The target was human myosin-binding protein C, fast-type: GSSGSSGPVLIVTPLEDQQVFVGDRVEMAVEVSEEGAQVMWMKNGVELTREDSFKARYRFKKDGKRHILIFSDVVQEDRGRYQVITNGGQCEAELIVEEKQ

The starting binder was an antibody Fv, with its heavy chain (HC) and light chain (LC) each numbered sequentially: VH: EVQLQQSGTVLARPGASVKMSCKASGYTFTTYFIHWVKQRPGQGLEWIGTILSIFGYISYNQKFKGKAKLTAVTSASTAYMEVSSLTNEDSAVYYCTRERPRGFTGFEYWGQGTSVTVSS VL: DVLMTQTPLSLPVSLGDQASISCRSSQSLLYSKGYNFLEWYLQKPGQSPKLLIYKVSNRASGVPDRFSGSGSGTDFTLKISRVEAEDLGVYYCFQVSKGYTFGGGTKLEIK

The predicted pose of the binder on its target:
């Protein structure tokens, strides 16, 4: 790393809780202090990746300083606690998924 | 409820080392930074360093590199700090602390402190 | 390295007084778009520090509205509109924009 004179990558706009219905399109977004930053996404303490045997139920999008996790068609199994982690901070929020009555 | 429970008071001799603990409860230990802060008697606060155990990420204040060593045991939800080659200048209360849950920095949760006294 | 200088070092007050504590950084703490990551802590005698203010002006949970923070760049202020006995102790500013640095502290004490 650097000589330690630069600050960490901070979270400027954190995740927010969302309450949605099955089938909704969901975006979860954060903004960080630096462009090109690396972030880790977690669900219930487990890292989310777009590879492996995971289904492509979600996509990642990076737009400048914004990092976005996208579900095109959310299901009950997508509910949970989501976190974004950087080398300078973290934030968390709940995704609550309901069925239509 | 988030709690940080630190190990007890240490009386040590110059030249020795001390390893103190900070046991966390009430949250997912691995995904939050634990920071360490030093306070000598009658003096101010100094940031020592931080650890994020999920990545093994550790960052030190340059002043404390080689003096302090941060580690963690995730299965025990416990962070450790070892202070080596003790001198009278290392006599202090040492705090562990954790950041706020919803983002933005801020040390919202503090341990009770571990008092270390180095006697000649 | 960013140095944080607090003034005054000691601030004697009567209960009910307004108090103002200054914190100055050796470098601007301003990120693009106006972000400043500066915090204020209170340490009462015999206790761990307690977060009062984060991100310059946001009160932490449970902190009374008589506490307010302001400032930008290099100059920051903590104000207490009416000092109560429970407010006595040492106040520290803390920057996280460029590393991690505490100010030297300001002791709020009875005249």
């Amino acid at each position: 790393g650097s000589s330690g004179s630069s600050g960490p990558v901070l979270i400027v706009t954190p995740l927010e809780d969302q309450q949605v219905f099955v089938g909704d399109r969901v975006e979860m977004a954060v903004e960080v202090s630096e462009e090109g930053a690396q972030v880790m996404w977690m669900k219930n303490g487990v890292e989310l990746t777009r590879e492996d045997s995971f289904k492509a139920r979600y996509r990642f999008k990076k737009d400048g300083k914004r990092h976005i996790l996208i579900f095109s068609d959310v299901v009950q199994e997508d509910r949970g606690r989501y976190q974004v982690i950087t080398n300078g901070g973290q934030c968390e929020a709940e995704l609550i998924v309901e069925e239509k009555q | 409820e988030v709690q940080l429970q630190q190990s007890g008071t240490v009386l040590a001799r110059p030249g020795a080392s001390v390893k103190m603990s900070c046991k966390a409860s009430g949250y997912t230990f691995t995904t939050y930074f634990i920071h360490w802060v030093k306070q000598r008697p009658g003096q101010g606060l100094e940031w020592i360093g931080t650890i994020l155990s999920i990545f093994g990420y550790i960052s030190y204040n340059q002043k404390f590199k080689g003096k302090a060593k941060l580690t963690a045991v995730t299965s025990a939800s416990t962070a450790y700090m070892e202070v080596s080659s003790l001198t009278n200048e290392d006599s202090a209360v040492y705090y562990c602390t954790r950041e706020r849950p919803r983002g933005f920095t801020g040390f919202e949760y503090w341990g009770q402190g571990t008092s270390v006294t180095v006697s000649s | 390295d960013v140095l944080m200088t607090q003034t005054p070092l000691s601030l004697p007050v009567s209960l009910g007084d307004q108090a103002s504590i200054s914190c100055r950084s050796s470098q601007s703490l301003l990120y693009s778009k106006g972000y400043n990551f500066l915090e204020w802590y209170l340490q009462k005698p015999g206790q761990s520090p307690k977060l009062l203010i984060y991100k310059v002006s946001n009160r932490a949970s449970g902190v009374p509205d008589r506490f307010s923070g302001s400032g930008s760049g290099t100059d920051f202020t903590l104000k207490i509109s009416r000092v109560e006995a429970e407010d006595l102790g040492v106040y520290y500013c803390f920057q996280v924009s460029k590393g991690y640095t505490f100010g030297g502290g300001t002791k709020l004490e009875i005249k």

All structures and effects on binding described here were computed by a predictive model, not measured in a laboratory.

The first variant had methionine in place of HC Phe104, a CDR-H3 residue that lay against target Val12 and Pro14. Predicted affinity decreased relative to the starting design, which remained the baseline. The complex could not be modelled reliably, so a preference for a flat ring on this nonpolar patch was only an inference.

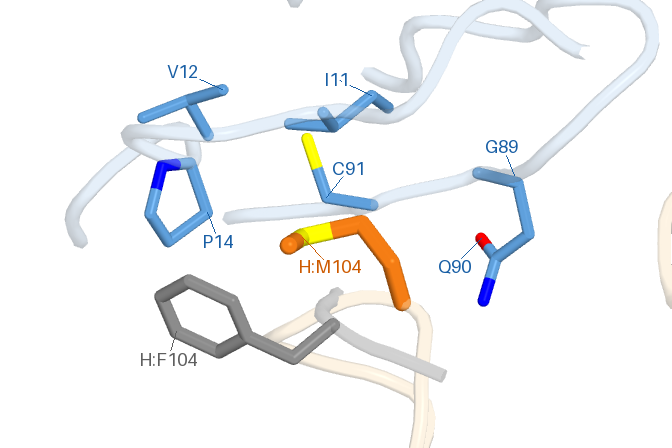
Methionine (orange) in place of HC Phe104 (gray), with target residues including Val12 and Pro14 in blue. Here and below, any dashes link polar atoms that lie close in one sampled model; the description keeps to bonds found in a majority of the models.

The next variant combined leucine in place of HC Pro101, threonine in place of HC Arg102 and alanine in place of LC Ser97. In CDR-H3, the proline backbone had hydrogen-bonded to target Gln90 and the arginine had formed a salt bridge with target Asp17, while the CDR-L3 serine had no consistent partner. With these replacements, computed affinity fell. No dependable binding arrangement emerged, and although losing the salt bridge was a plausible cause, the effects could not be separated.

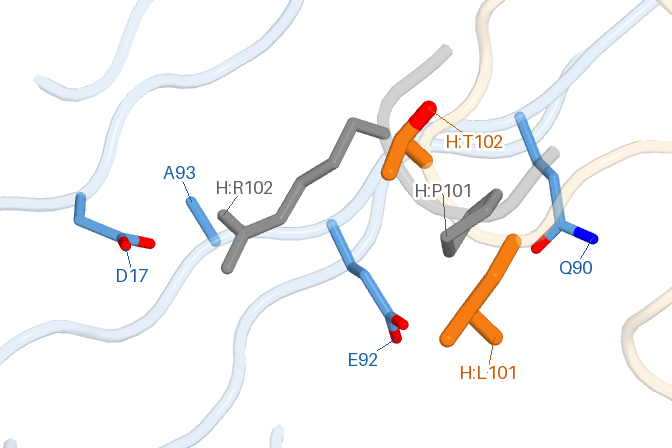
Leucine and threonine in place of HC Pro101 and Arg102, near target Asp17, Gln90 and Glu92.

Proline was tried in place of HC Thr31, which hydrogen-bonded to target Gln83 and touched target Ile85 from CDR-H1. Modelled binding was judged about equivalent, and the baseline kept threonine. Proline rested against both residues without the hydrogen bond, suggesting that close fit could stand in for it.

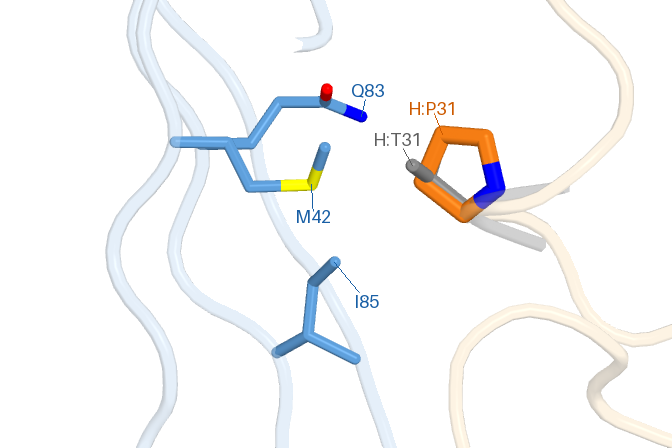
Proline in place of HC Thr31, beside target Met42, Gln83 and Ile85.

Lysine went in place of LC Tyr31, a CDR-L1 residue that only grazed target Pro8, Leu10 and Glu34. The binder was then predicted to bind more strongly, and this variant became the baseline. Lysine formed a salt bridge with target Glu34, probably a better use of the position than the ring's loose contacts.

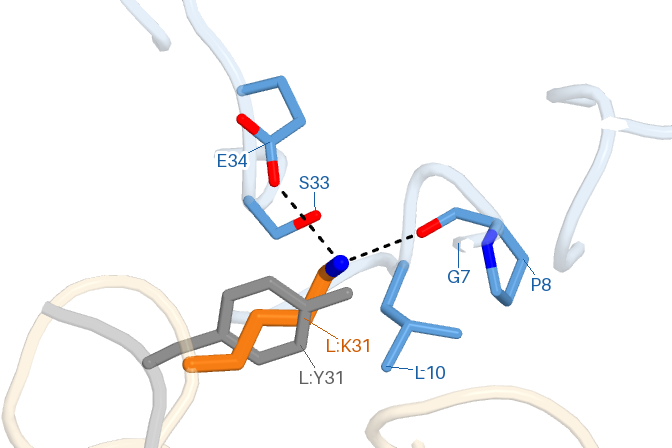
Lysine in place of LC Tyr31, near target Pro8, Leu10 and Glu34.

Alanine was put in place of HC Pro101, which in this baseline touched target Glu92 and shared a backbone-to-backbone hydrogen bond with it. Expected affinity increased, and the replacement was carried forward. Alanine made the same contacts, so these did not explain the gain. Removing the proline ring may have let the loop sit with less strain.

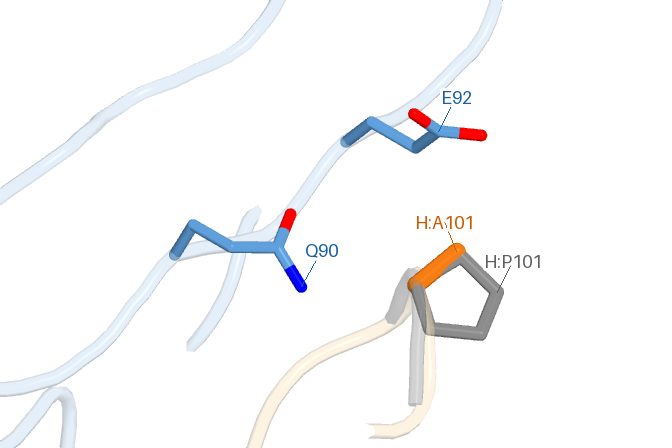
Alanine in place of HC Pro101, beside target Gln90 and Glu92.

Another variant had leucine in place of HC Phe55, tyrosine in place of HC Phe104 and isoleucine in place of LC Tyr35. HC Phe55, in CDR-H2, had covered target Met40 and Ile85; HC Phe104 had met target Val12 and Pro14; and LC Tyr35, in CDR-L1, had also touched that valine. Predicted affinity rose sharply, and all three replacements entered the baseline.

HC Tyr104 kept the ring contacts and added a hydrogen bond to the backbone of target Val12, an interaction its hydroxyl was suited to make. HC Leu55 retained its predecessor's hydrophobic partners, LC Ile35 only brushed target Val12, and LC Lys31 settled against target Leu10. The new hydrogen bond may have helped, but no replacement could be credited alone.

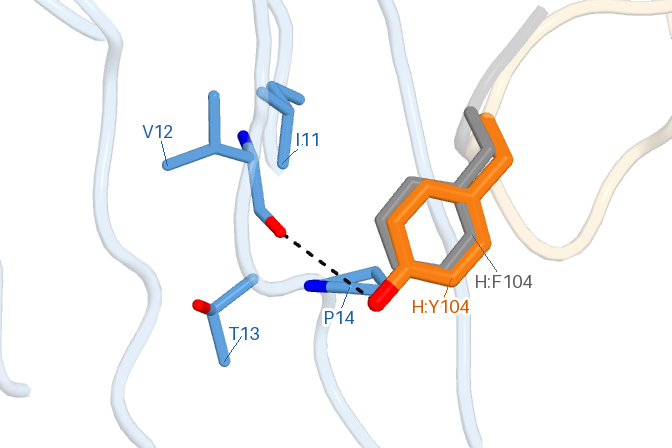
Tyrosine in place of HC Phe104, alongside target Ile11, Val12, Thr13 and Pro14.

Alanine in place of HC Ser53, isoleucine in place of HC Leu55 and aspartate in place of LC Lys33 came together. The CDR-H2 serine had no regular contact, the leucine lay on target Met40 and Ile85, and the CDR-L1 lysine leaned on target Glu31 in a salt bridge. Modelled binding was judged worse, so the baseline stood.

Alanine likewise found no partner, isoleucine held only target Met40, and aspartate brought a negative charge close to target Glu31. The HC Thr31 backbone lost its hydrogen bond to target Gln83, and LC Lys31 left target Leu10. Charge repulsion and poorer hydrophobic fit were both likely contributors, though neither was isolated.

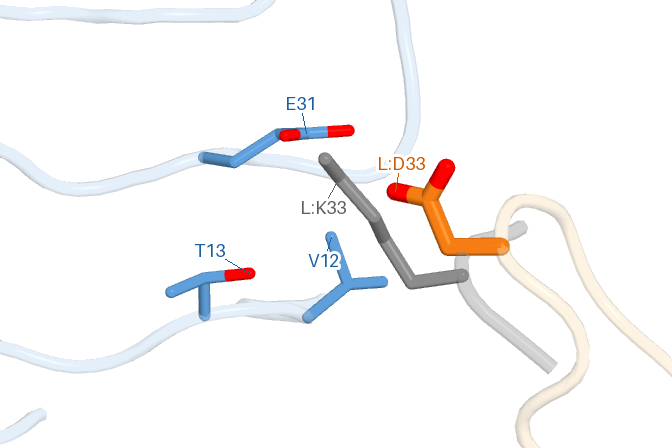
Aspartate in place of LC Lys33, near target Val12, Thr13 and Glu31.

Lysine was tried in place of HC Arg102, the salt-bridge partner of target Asp17. This variant was predicted to bind far more weakly and was dropped. The salt bridge survived, while LC Ile35 gained contact with target Val12 and LC Lys31 lost target Leu10. Positive charge alone appeared insufficient, perhaps because arginine's longer reach and broad guanidinium group fitted better.

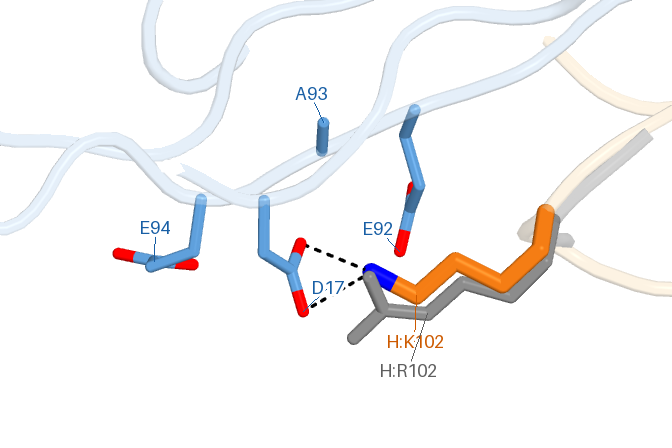
Lysine in place of HC Arg102, near target Asp17, Glu92 and Glu94.

Glycine went in place of LC Ser97, which lightly touched target Leu10. Computed affinity decreased greatly against the baseline, and serine stayed. Glycine kept the faint contact, but LC Lys31 came away from target Leu10 and LC Phe37 from target Val12. The serine may have steadied the light-chain loops in a way that flexible glycine could not.

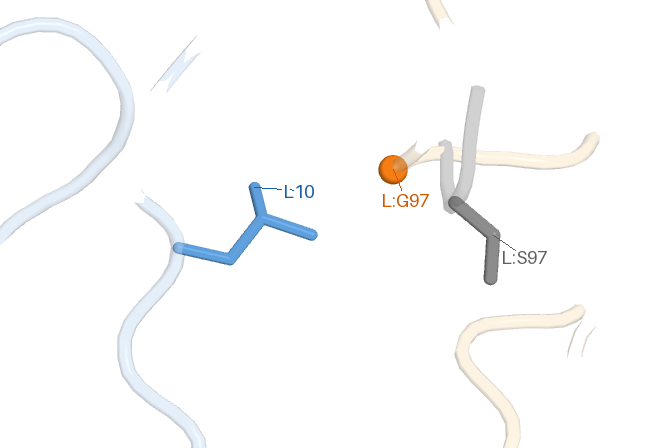
Glycine in place of LC Ser97, near target Leu10.

Lysine was put in place of HC Tyr104, which lay over target Val12 and Pro14 and hydrogen-bonded to the valine's backbone. Predicted affinity fell steeply, and tyrosine was retained. The model was too uncertain to assign new contacts. Together with the methionine variant, this suggested that a flexible chain was a poor substitute for an aromatic ring here.

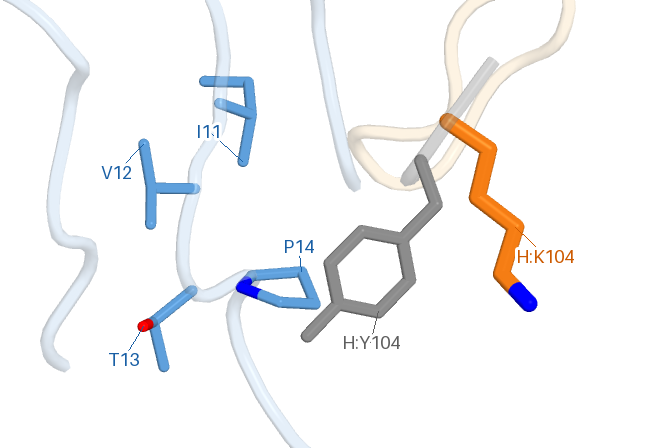
Lysine in place of HC Tyr104, alongside target Val12 and Pro14.

The next variant had lysine in place of HC Arg100, whose CDR-H3 backbone hydrogen-bonded to target Gln90. Its modelled binding was judged far worse, and it was set aside. Lysine only skimmed that glutamine, which bonded to the HC Gly103 backbone instead. HC Ala101 lost its hold on target Glu92, and HC Thr31 its backbone bond to target Gln83. New contacts of HC Thr31 with target Met42 and LC Ile35 with target Val12 apparently did not compensate. The arginine side chain probably helped to shape the loop.

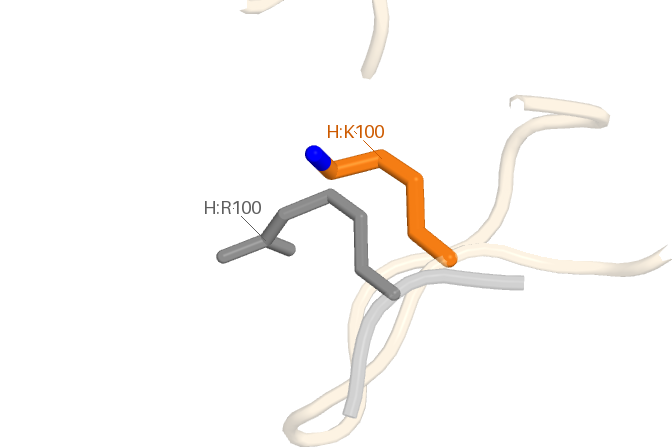
Lysine in place of HC Arg100, with no target residue near enough to be drawn.

Tyrosine was tried in place of HC Leu55, which sat against target Met40 and Ile85. The binder was then expected to bind much more weakly, so the baseline was unchanged. Tyrosine touched target Met40, Thr86 and Asn87 but not Ile85; LC Ile35 gained target Val12, and LC Lys31 lost target Leu10. Since phenylalanine had reached target Ile85 in an earlier baseline, the added hydroxyl may have redirected the ring.

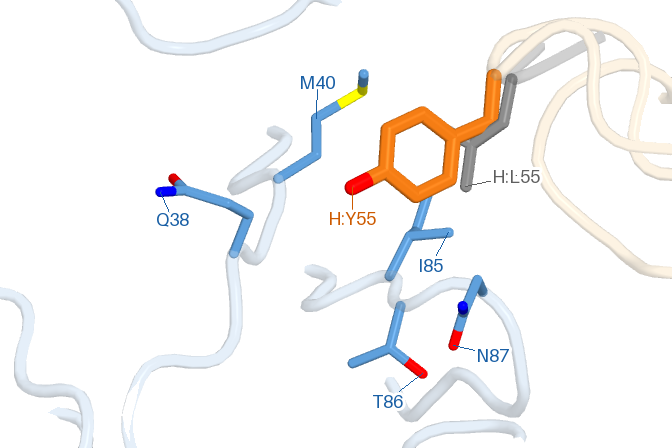
Tyrosine in place of HC Leu55, among target Met40, Ile85, Thr86 and Asn87.

Asparagine then went in place of HC Leu55, over the same target Met40 and Ile85. Predicted affinity decreased markedly, and leucine stayed. Asparagine contacted only the methionine, while LC Tyr100 picked up target Pro8 and LC Lys31 lost target Leu10. Although close to leucine in size, the polar amide was probably ill suited to this greasy surface.

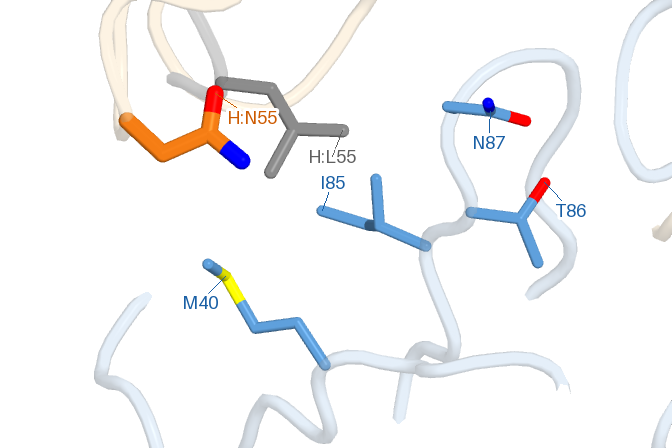
Asparagine in place of HC Leu55, near target Met40 and Ile85.

Alanine was put in place of HC Arg102, which paired with target Asp17. Computed affinity fell a long way, and the replacement was discarded. The binder could not be placed with confidence, but a methyl group cannot form a salt bridge, which likely contributed.

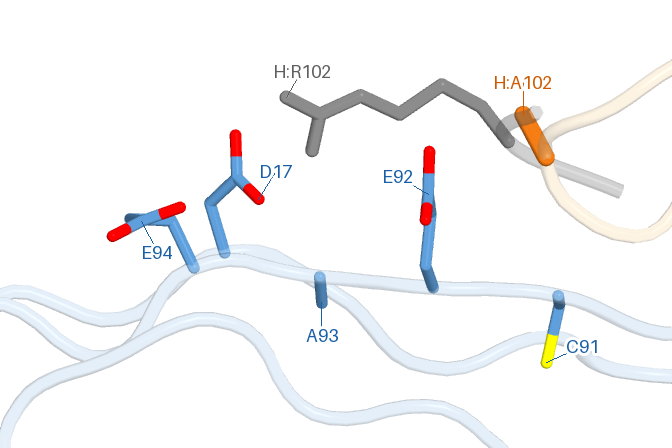
Alanine in place of HC Arg102, near target Asp17, Cys91 and Glu92.

Histidine was also tried in place of HC Arg102, opposite target Asp17. Modelled binding was judged far worse, and arginine remained. Histidine made no salt bridge and only glanced off target Pro14, Cys91 and Glu92. LC Ile35 gained target Val12, but HC Thr31 lost its backbone bond to target Gln83 and LC Lys31 lost target Leu10. The short, mostly neutral side chain presumably supplied neither arginine's charge nor its geometry.

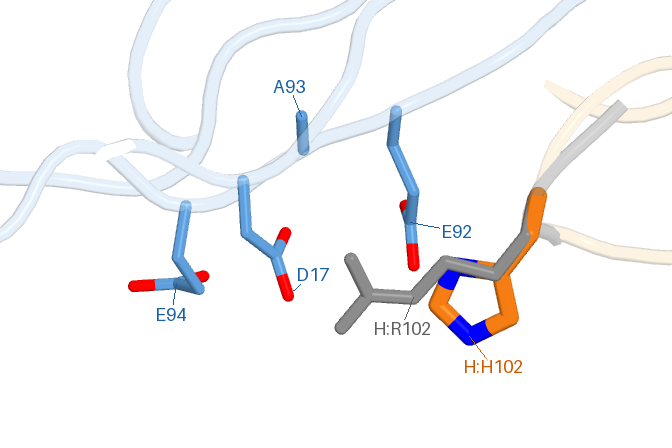
Histidine in place of HC Arg102, near target Asp17, Glu92 and Ala93.

The best design overall carried HC Leu55, Ala101 and Tyr104 with LC Lys31 and Ile35, and was predicted to bind far better than the start, through a confidently modelled interface: VH: EVQLQQSGTVLARPGASVKMSCKASGYTFTTYFIHWVKQRPGQGLEWIGTILSILGYISYNQKFKGKAKLTAVTSASTAYMEVSSLTNEDSAVYYCTRERARGYTGFEYWGQGTSVTVSS VL: DVLMTQTPLSLPVSLGDQASISCRSSQSLLKSKGINFLEWYLQKPGQSPKLLIYKVSNRASGVPDRFSGSGSGTDFTLKISRVEAEDLGVYYCFQVSKGYTFGGGTKLEIK

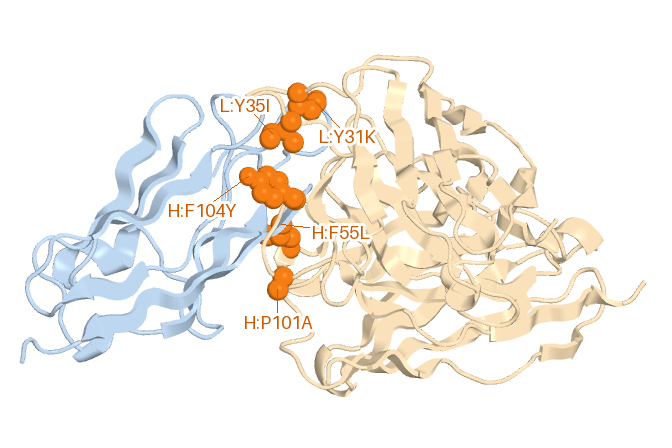
The final complex, with the target pale blue, the binder pale orange and side chains that differ from the start as orange spheres.

In CDR-H3, the predictions favored arginine at HC 102 facing target Asp17 and an aromatic ring at HC 104 over target Val12 and Pro14, where tyrosine also bonded to the backbone. Arginine at HC 100 and alanine at HC 101 suited the backbone bonds to target Gln90 and Glu92. Target Met40 and Ile85 suited nonpolar side chains reaching both, as HC Ile54 and Leu55 did. HC Tyr32, Phe33 and Tyr57 lined the target stretch from Asn87 to Glu92 but were never varied, while HC 31 tolerated proline.

On the light chain, the predictions favored lysine at LC 31, although its salt bridge to target Glu34 was not evident in the final model, where it joined LC Phe37 on target Leu10. They also favored serine at LC 97 and, less certainly, lysine at LC 33 opposite target Glu31. They argued against an acid facing that glutamate, glycine at LC 97, polar groups at HC 55, flexible chains at HC 104, and even a conservative lysine in place of HC Arg100 or Arg102.